Side-chain swaps in a minibinder against a DUF192 domain-containing protein

A loop cysteine, with a proline and a tryptophan close by in the chain, lay at the heart of the site studied here. The target was a DUF192 domain-containing protein from Gammaproteobacteria, possibly a single domain of it, and the binder was an 82-residue minibinder. All structures and binding outcomes below came from computation, not measurement.

Target sequence: MKKPSQISAHKSLKFFLISSLFFPATAFTEPKIINLKSILPNIEVADNFSSRRRGLMFRSSLQPNTGMLFVWEDYTPRCMWMKNTKIPLSIAFMSKEKEILEIYDMVPMSEASTCSKNKSAFALEVNKGWFKEHNISIGHIIDF

Starting binder sequence: MKLKKIVIPVSDDTVLEVYVDEDDKENIEKVEKARKQKPGDALEEFKKQFGSFGQKVMESVLNPEYDAVQSQNLIVKIKRKK

Here is the predicted structure of the unmutated complex.
């Protein structure tokens, strides 16, 4: 009935130590961190209900180095739309750790919401195609 | 700006607390249409009034990990009694 002492072999073993000589290599991978200001120096911040509601509505264009950063104090799914928004945009939804979780293109003037599947603490809106142009994708961390 | 809070019962143990700009007459009216339904019908009316955002709210009510969903016009908090 009594088991002799279950050995957490993974804990003590030389097998761990030797084949685990590969551990350093497997622990190497770090997420890519993007300095936002270096590639998007003109960031407008929408950090309250009124500014987030307005977003980029009624603008005729968005300069190439300009974007809008949406900031929330809580952590929920977000739904964004393009009502009254003429500029073709892409949006990235980000975690509390500023990791890009989702990227979408949005159709100008559409009243259909683009909703994040994940909880999101930040969103970045840029000209359509900007993320691809800068090789920015899901899993990258945006330092801002 | 002031937010108006509208409470929508959606089941015996769940309500939606909807926050909307008090001057946003159109969205207040849409929220009120959902509130005026029987609780069992309220989510379907909310979905009807708010389209894809409404659909996300409906799905979020069913997911216990989600306590809120936010659009650019509405904050919806999901209050469950358990």
């Amino acid at each position: 009935m009594k088991k002799p002492s279950q050995i957490s072999a993974h804990k003590s073993l030389k097998f761990f130590l030797i084949s685990s000589l590969f551990f350093p290599a497997t622990a190497f991978t770090e997420p890519k961190i993007i300095n936002l200001k270096s590639i998007l120096p003109n960031i407008e911040v929408a950090d309250n209900f009124s500014s987030r509601r307005r977003g980029l509505m009624f603008r005729s264009s968005l300069q190439p180095n300009t974007g809008m950063l949406f900031v929330w104090e809580d952590y929920t799914p977000r739904c964004m739309w393009m009502k009254n928004t003429k500029i073709p945009l892409s949006i990235a939804f980000m975690s509390k750790e500023k990791e890009i979780l989702e990227i979408y293109d949005m159709v100008p003037m559409s009243e259909a919401s683009t909703c994040s599947k994940n909880k999101s603490a930040f969103a970045l809106e840029v000209n359509k195609g900007w993320f691809k142009e800068h090789n920015i994708s899901i899993g990258h961390i945006i330092d801002f | 700006m002031k937010l108006k809070k509208i409470v929508i019962p959606v089941s015996d143990d769940t309500v939606l607390e909807v926050y909307v700009d008090e001057d946003d007459k159109e969205n207040i009216e849409k929220v009120e249409k959902a509130r005026k339904q029987k609780p069992g019908d309220a989510l379907e009316e909310f979905k009807k009034q708010f389209g894809s955002f409404g659909q996300k709210v409906m799905e979020s009510v069913l997911n216990p990990e989600y306590d809120a969903v936010q659009s650019q016009n509405l904050i919806v908090k999901i209050k469950r009694k358990k």

In the starting model, the binder's Gln70 and Gln72 paired backbone to backbone with the target loop at Pro77 and Cys79. Lys56, on the binder's third helix, lay against the target's Pro77, Cys79 and Cys115 and hydrogen-bonded to the backbone of Ser116. On a target helix, Phe49 was covered by the binder's Met1, Leu3 and Ile75, and Arg53 formed salt bridges with the binder's Asp21 and Asp24. Every swap was made in the binder, and each design was built on and compared with the best so far, called the reference.

The swap V69W, in the third strand, weakened the modelled interaction. Val69 had only grazed the target's Thr76, Pro77 and Cys79. The tryptophan packed on Pro77 and Cys79, and the binder's Glu26 gained a salt bridge to the target's Lys83, but Lys56 lost its hold on Pro77, Cys79 and Ser116. The indole seemed to have displaced an existing partner. The starting design remained the reference.

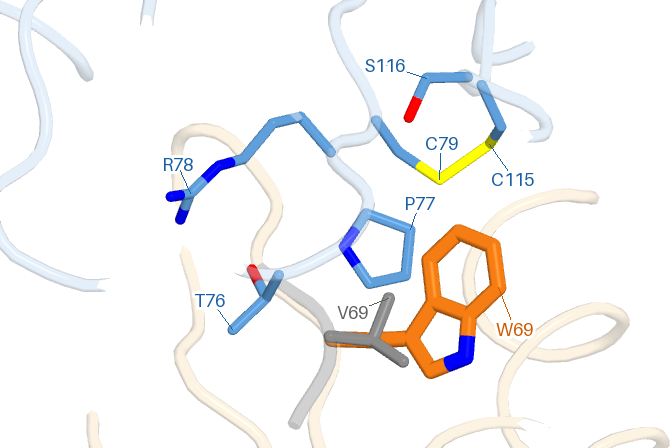
V69W near the target's Pro77, Cys79 and Cys115, with the old side chain in gray, the new one in orange and target residues in blue. In every panel, a dashed line is a polar contact in that particular model; the discussion ignores those that don't recur across predictions.

Together, D21Y, V69Y and I75Y had a strongly negative predicted effect. In the second strand, Tyr21 gave up the salt bridge to the target's Arg53 and packed on Phe49. In the fourth, Tyr75 left Phe49 and hydrogen-bonded to the target's Asp74. Tyr69 rested on Pro77, and Lys56 again came away from Pro77 and Cys79. The cost could not be divided among the swaps, and none was kept.

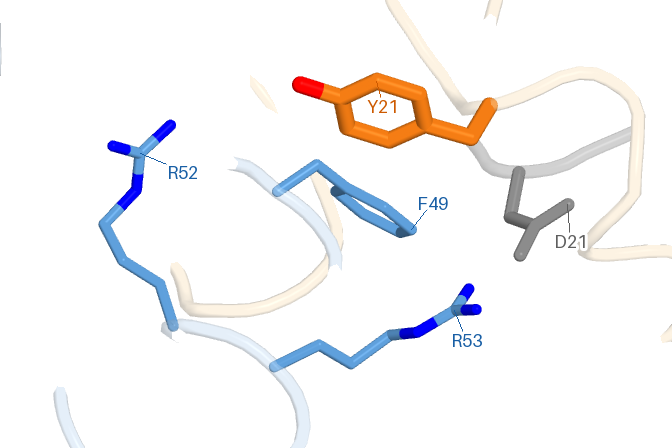
D21Y with the target's Phe49, Arg52 and Arg53.

With Q72N, in the loop after the third strand, the modelled interaction got weaker. The shorter amide retained the hydrogen bonds to the backbone of the target's Arg52, Cys79 and Trp81, as well as the packing on Met80, and also leaned on Trp81. The neighbouring Asn73 of the binder lost its hydrogen bond to the target's Arg53, which may have contributed. Gln72 stayed.

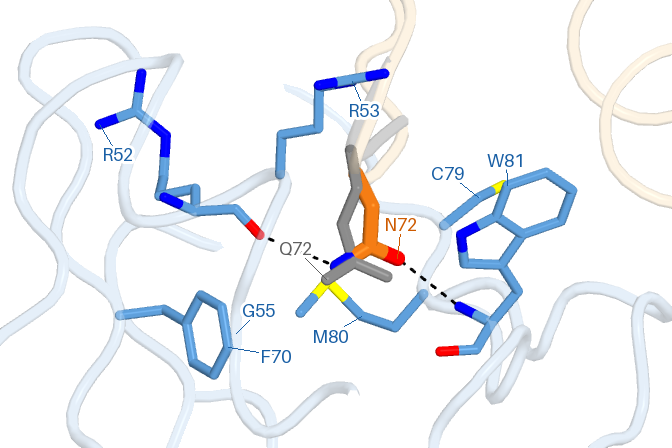
Q72N among the target's Arg52, Cys79, Met80 and Trp81.

V69L made the predicted interaction much weaker. The design could not be placed on the target with confidence, so there were no dependable contacts to explain the result. Leucine is only slightly larger than valine, but it lacks the beta-branching that suits a strand, which might have mattered. The swap was dropped.

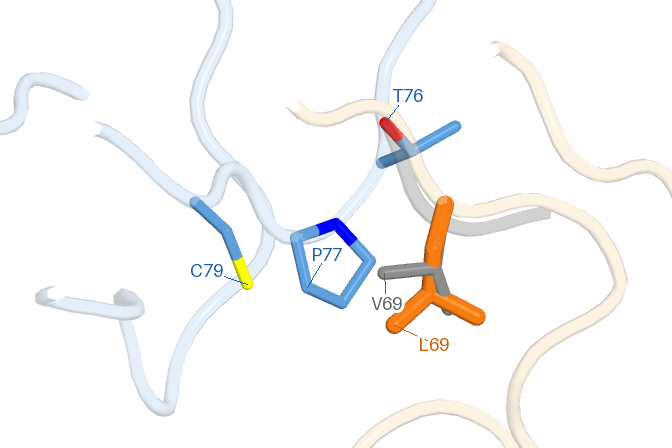
V69L beside the target's Thr76, Pro77 and Cys79.

The predicted effect of S71T, also in the third strand, was strongly negative. Serine and threonine both just brushed the target's Cys79, and the only other difference was new packing of the binder's Gln72 on the target's Arg53. The contacts did not account for so large a penalty from an added methyl group. Ser71 was retained.

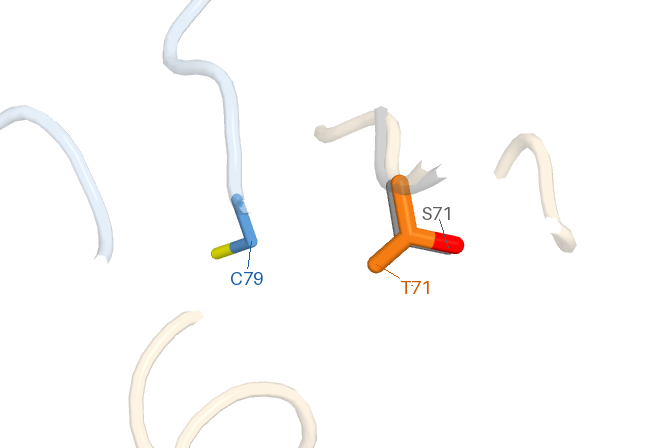
S71T next to the target's Cys79.

Q72H gave a weaker modelled interaction. The imidazole packed on the target's Arg53, Met80 and Trp81 and still hydrogen-bonded to the Trp81 backbone, but the bond to the Arg52 backbone and the pairing with Cys79 were gone. A rigid ring may have been less able than a flexible chain to reach these backbone groups. The reference was unchanged.

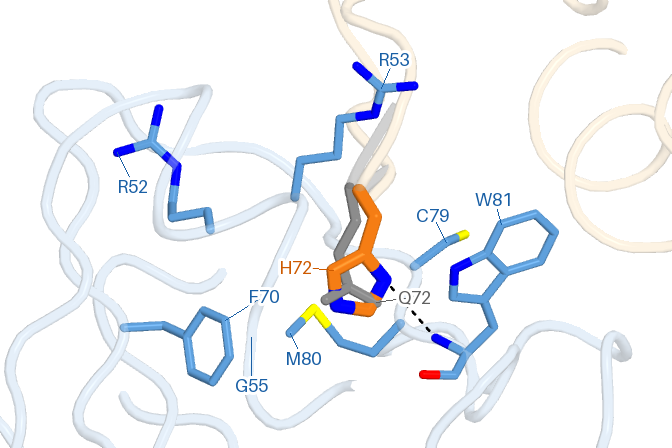
Q72H with the target's Arg52, Arg53, Met80 and Trp81.

I75V left the predicted interaction about the same. Ile75 had packed on the target's Phe49, whereas the shorter valine scarcely reached it. That contact appeared dispensable, perhaps because the binder's Met1 and Leu3 also covered the ring. The reference kept isoleucine.

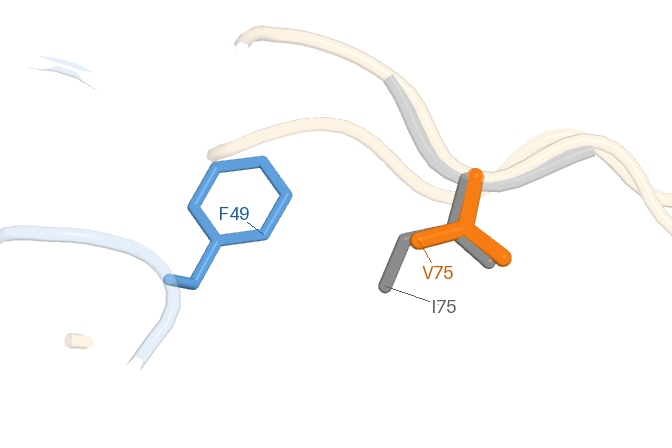
I75V facing the target's Phe49.

Q70E, in the third strand, strengthened the modelled interaction. Gln70 had hydrogen-bonded to the target's Arg78. Glutamate, almost identical in shape, formed salt bridges with both Arg52 and Arg78, hydrogen-bonded to the target's Trp72 and preserved the backbone pairing with Pro77 and Cys79. The binder's Val69 also settled onto Pro77, and Gln72 onto Arg53. The attraction of the flanking arginines evidently outweighed the like charge of the target's nearby Asp74. This design became the reference.

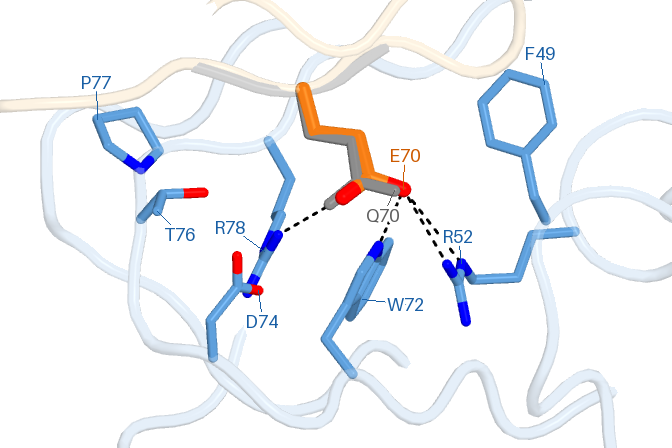
Q70E among the target's Arg52, Trp72, Asp74 and Arg78.

The combination of E65Q, V69W and N73M was neutral in its predicted effect. In the binder's loops, Gln65 lost the backbone hydrogen bond that Glu65 had made to the target's Lys119, and Met73 packed on Trp81 as asparagine had. Trp69 once more took Pro77 and Cys79 while Lys56 withdrew, and the bridge from the binder's Glu26 to Lys83 returned. Glu70 gained packing on the target's Phe49 and Trp72. Either the other swaps or the Glu70 background may have offset the tryptophan's earlier cost. None was carried forward.

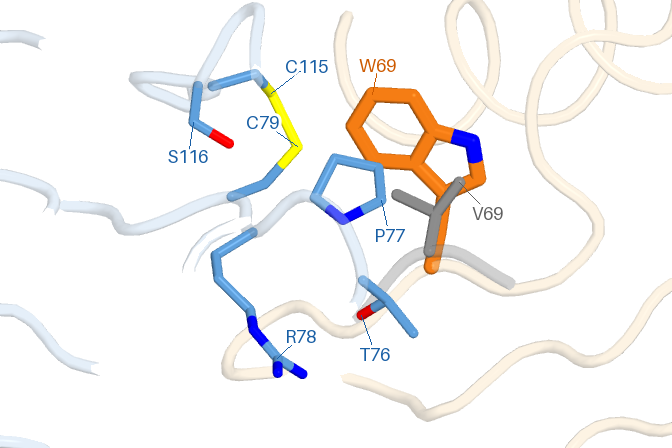
V69W near the target's Pro77, Cys79, Cys115 and Ser116.

When S52G, M58I and Y66V were made together, the modelled interaction got stronger. In the binder's third helix, Gly52 lost the serine's hydrogen bond to the backbone of the target's Ser113, and position 58 had no lasting target contact with either side chain. In the following loop, Val66 kept the tyrosine's packing on the target's Pro77 but shed its packing on Lys119 and its bond to the Lys117 backbone. These losses did not explain the gain, and no single swap could be credited. All three entered the reference.

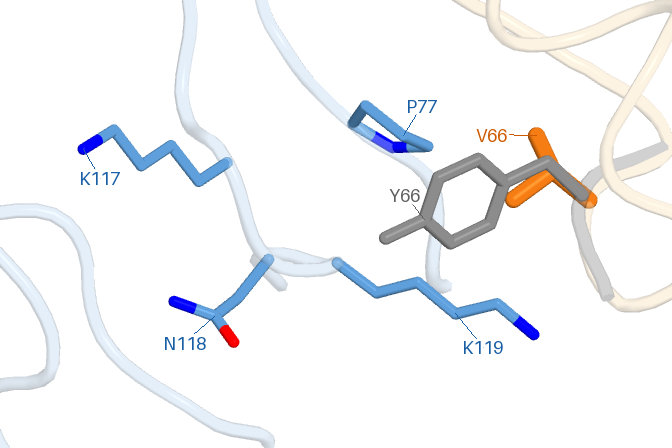
Y66V with the target's Pro77, Lys117 and Lys119.

A68Q, in the third strand, had a negative predicted effect. Alanine had simply packed on the target's Thr76. Glutamine kept that contact and added a hydrogen bond to Asp74 and a backbone hydrogen bond to Thr76. The new bonds may not have repaid the cost of ordering and desolvating a long polar side chain. Ala68 stayed.

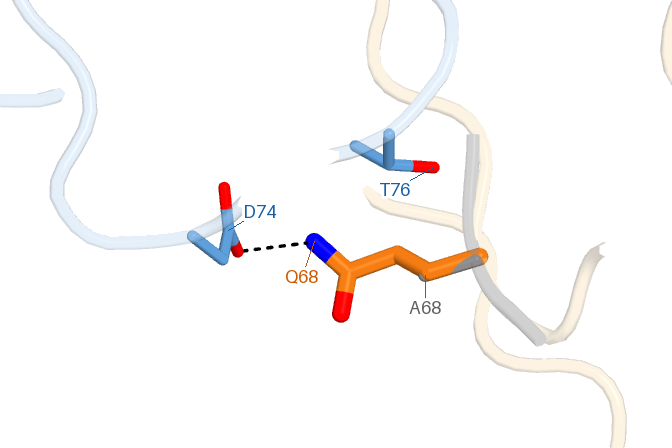
A68Q beside the target's Asp74 and Thr76.

D41E made no appreciable difference to the modelled interaction. Neither acid made steady contact with the target from this position in the second helix, and the charge was conserved. The swap was not adopted.

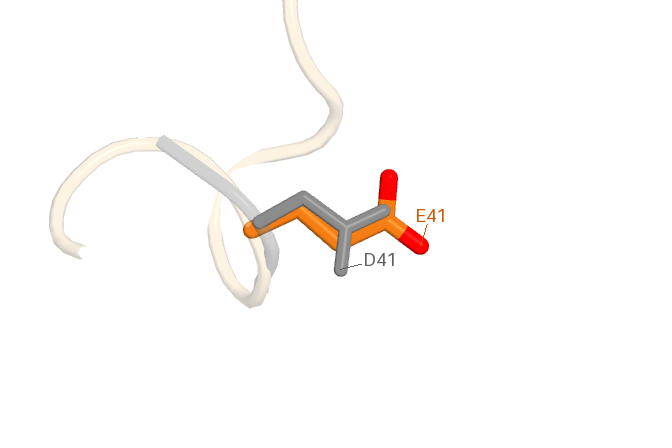
D41E, with no target residue close enough to be drawn.

A design carrying K56L, A68W and I75M was predicted to interact much more weakly. Leu56 still packed on the target's Pro77 and Cys79, but it no longer touched Cys115 and had no amino group to offer the Ser116 backbone. Trp68 traded packing on Thr76 for hydrogen bonds to Asp74 and Thr76, while Met75 stayed on Phe49. The binder's Val69 and the backbone of Glu70 both lost Pro77, suggesting that the strand had been pried from the loop, although the swap responsible was not isolated. The reference stood.

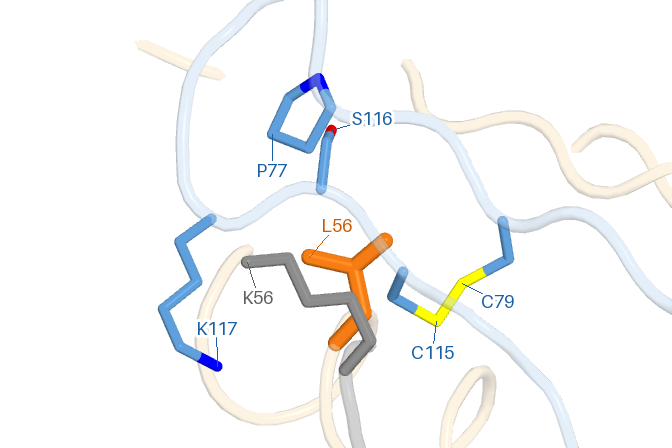
K56L with the target's Pro77, Cys79, Cys115 and Ser116.

For Q72R, the predicted effect was neutral. Arginine hydrogen-bonded to the backbone of the target's Arg53 and Arg54 as well as Arg52 and Trp81, and kept the packing on Arg53, Met80 and Trp81, but lost the pairing with Cys79. The binder's Asn73 shifted from Trp81 to a hydrogen bond with Arg53, and its Phe53 gained a backbone bond to the target's Ser113. Gains and losses seemed to cancel, and glutamine was kept.

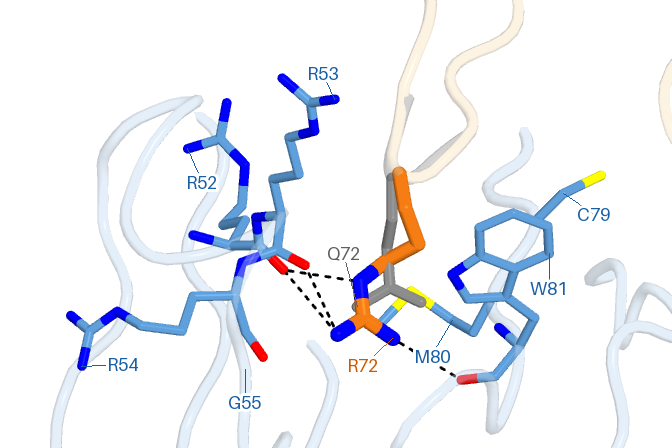
Q72R with the target's Arg52, Arg53, Arg54 and Trp81.

L3R, D21E and A68L together weakened the modelled interaction greatly. Arg3, in the first strand, still packed on the target's Phe49, and Glu21 kept the salt bridge to Arg53 while also packing on it and on Phe49. Leu68 lay against Asp74 and Thr76, with a backbone hydrogen bond to the latter. However, the binder's Met1 left Phe49 and Ser50, and Val69 left Pro77. A positive charge near the arginine-rich target helix and extra bulk at position 68 were both plausible causes. The design was set aside.

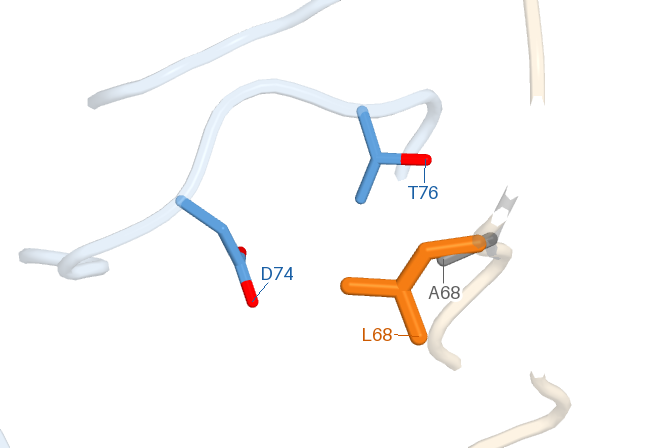
A68L beside the target's Asp74 and Thr76.

After D13N, the predicted interaction was essentially unchanged. This loop position had no steady target contact as either acid or amide, so its charge apparently mattered little. Asp13 remained.

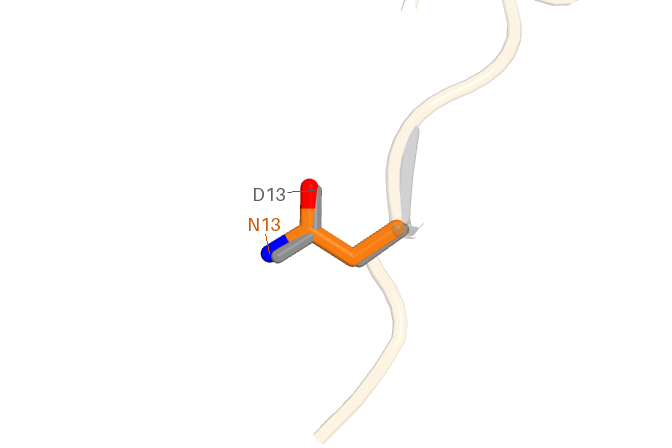
D13N, with no target residue near enough to appear.

The predicted effect of N27D, in the first helix, was positive. Asn27 had made no steady contact, and the aspartate only skimmed the target's Arg53. The binder's Asp21 lost its salt bridge to that arginine, and Gln72 no longer packed on it. Direct contacts therefore did not explain the gain, though added negative charge near the basic target helix may have helped at longer range. This design became the reference.

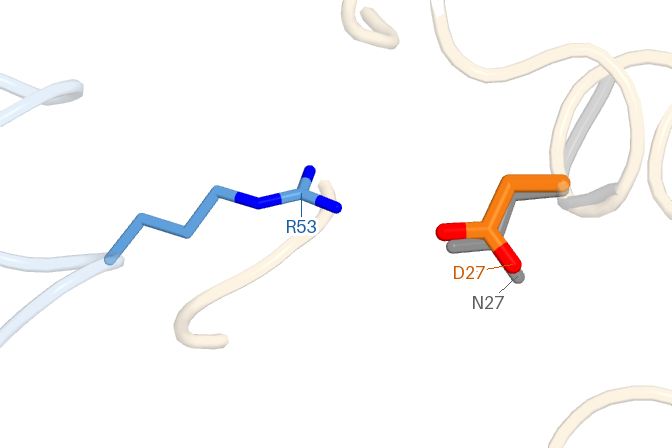
N27D near the target's Arg53.

With F53Y, E70W and S71Y, the modelled interaction became far weaker. The binder's Tyr53, in the third helix, stayed on Cys79 but lost the backbone bond to the target's Ser113. Trp70 kept the backbone pairing and packed on the target's Arg52, Trp72, Arg78 and Met80, at the price of the salt bridges and the hydrogen bond to Trp72. Tyr71 packed on Cys79 and Trp81 and bonded to Ser113, while Val69 lost Pro77. The earlier single swaps made both the lost charge and the enlarged position 71 suspect. Nothing was carried forward.

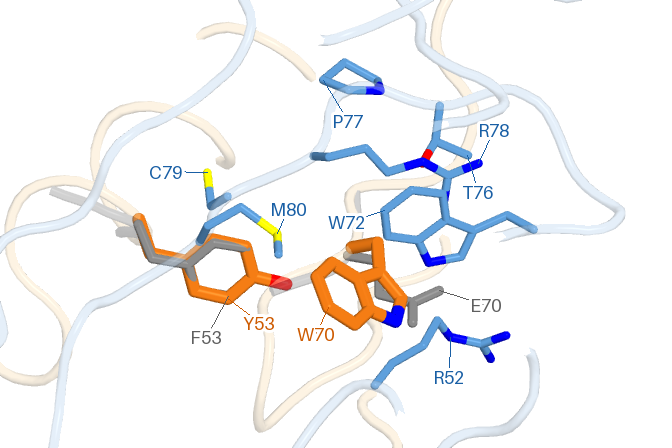
E70W and F53Y with the target's Arg52, Trp72, Arg78 and Cys79.

Q72N, repeated on the current reference, left the modelled interaction much as it was. Asparagine again kept the bonds to the backbone of the target's Arg52, Cys79 and Trp81 and the packing on Met80 and Trp81, and Glu70 gained packing on the target's Trp72. This time the binder's Asn73 had no bond to Arg53 to lose, a possible reason why the earlier penalty did not recur. Gln72 was retained.

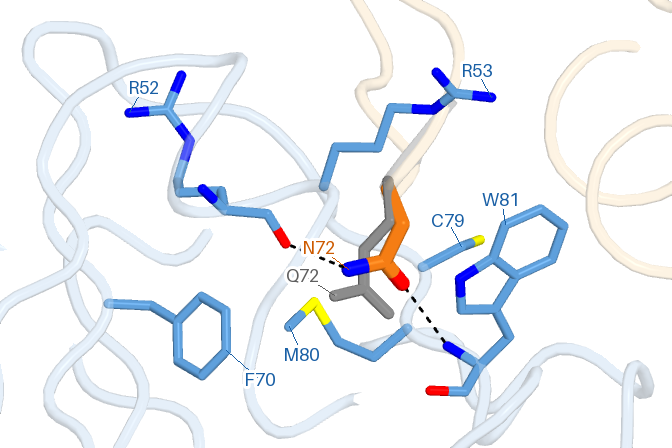
Q72N with the target's Arg52, Cys79, Met80 and Trp81.

The best design overall carried N27D, S52G, M58I, Y66V and Q70E. Its predicted interaction was far stronger than that of the starting design, and its interface was modelled with confidence.

Final binder sequence: MKLKKIVIPVSDDTVLEVYVDEDDKEDIEKVEKARKQKPGDALEEFKKQFGGFGQKVIESVLNPEVDAVESQNLIVKIKRKK

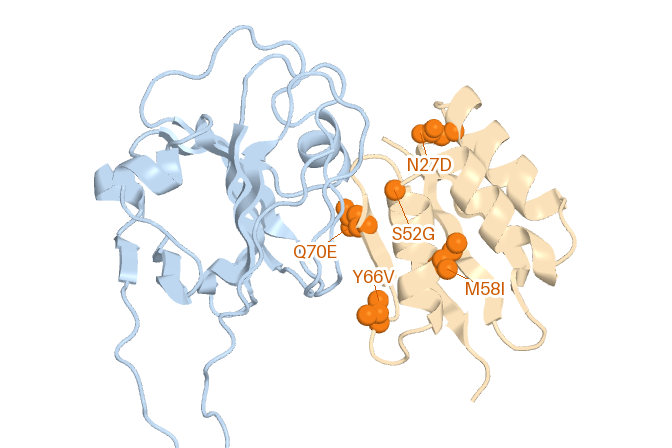
The whole final complex, with the target in pale blue, the binder in pale orange and the side chains that differ from the start as orange spheres.

The predictions favored a binder strand paired with the target backbone at Pro77 and Cys79, with glutamate at position 70 between the target's Arg52 and Arg78. Position 72 suited a flexible hydrogen-bonding side chain that reached the backbone of Arg52 and Trp81 and packed on Met80: glutamine served throughout, arginine and asparagine matched it in later backgrounds, and histidine fell short. The best design also kept Lys56 across the target's Cys79 and Cys115, Met1, Leu3 and Ile75 as a nonpolar cover for Phe49, and the acids Asp24 and Asp27 near Arg53. The models favored small residues along the paired strand, namely Ala68, Val69 and Ser71. Bulk there was the main thing to avoid, since no enlargement improved the predicted interaction, even when it added contacts.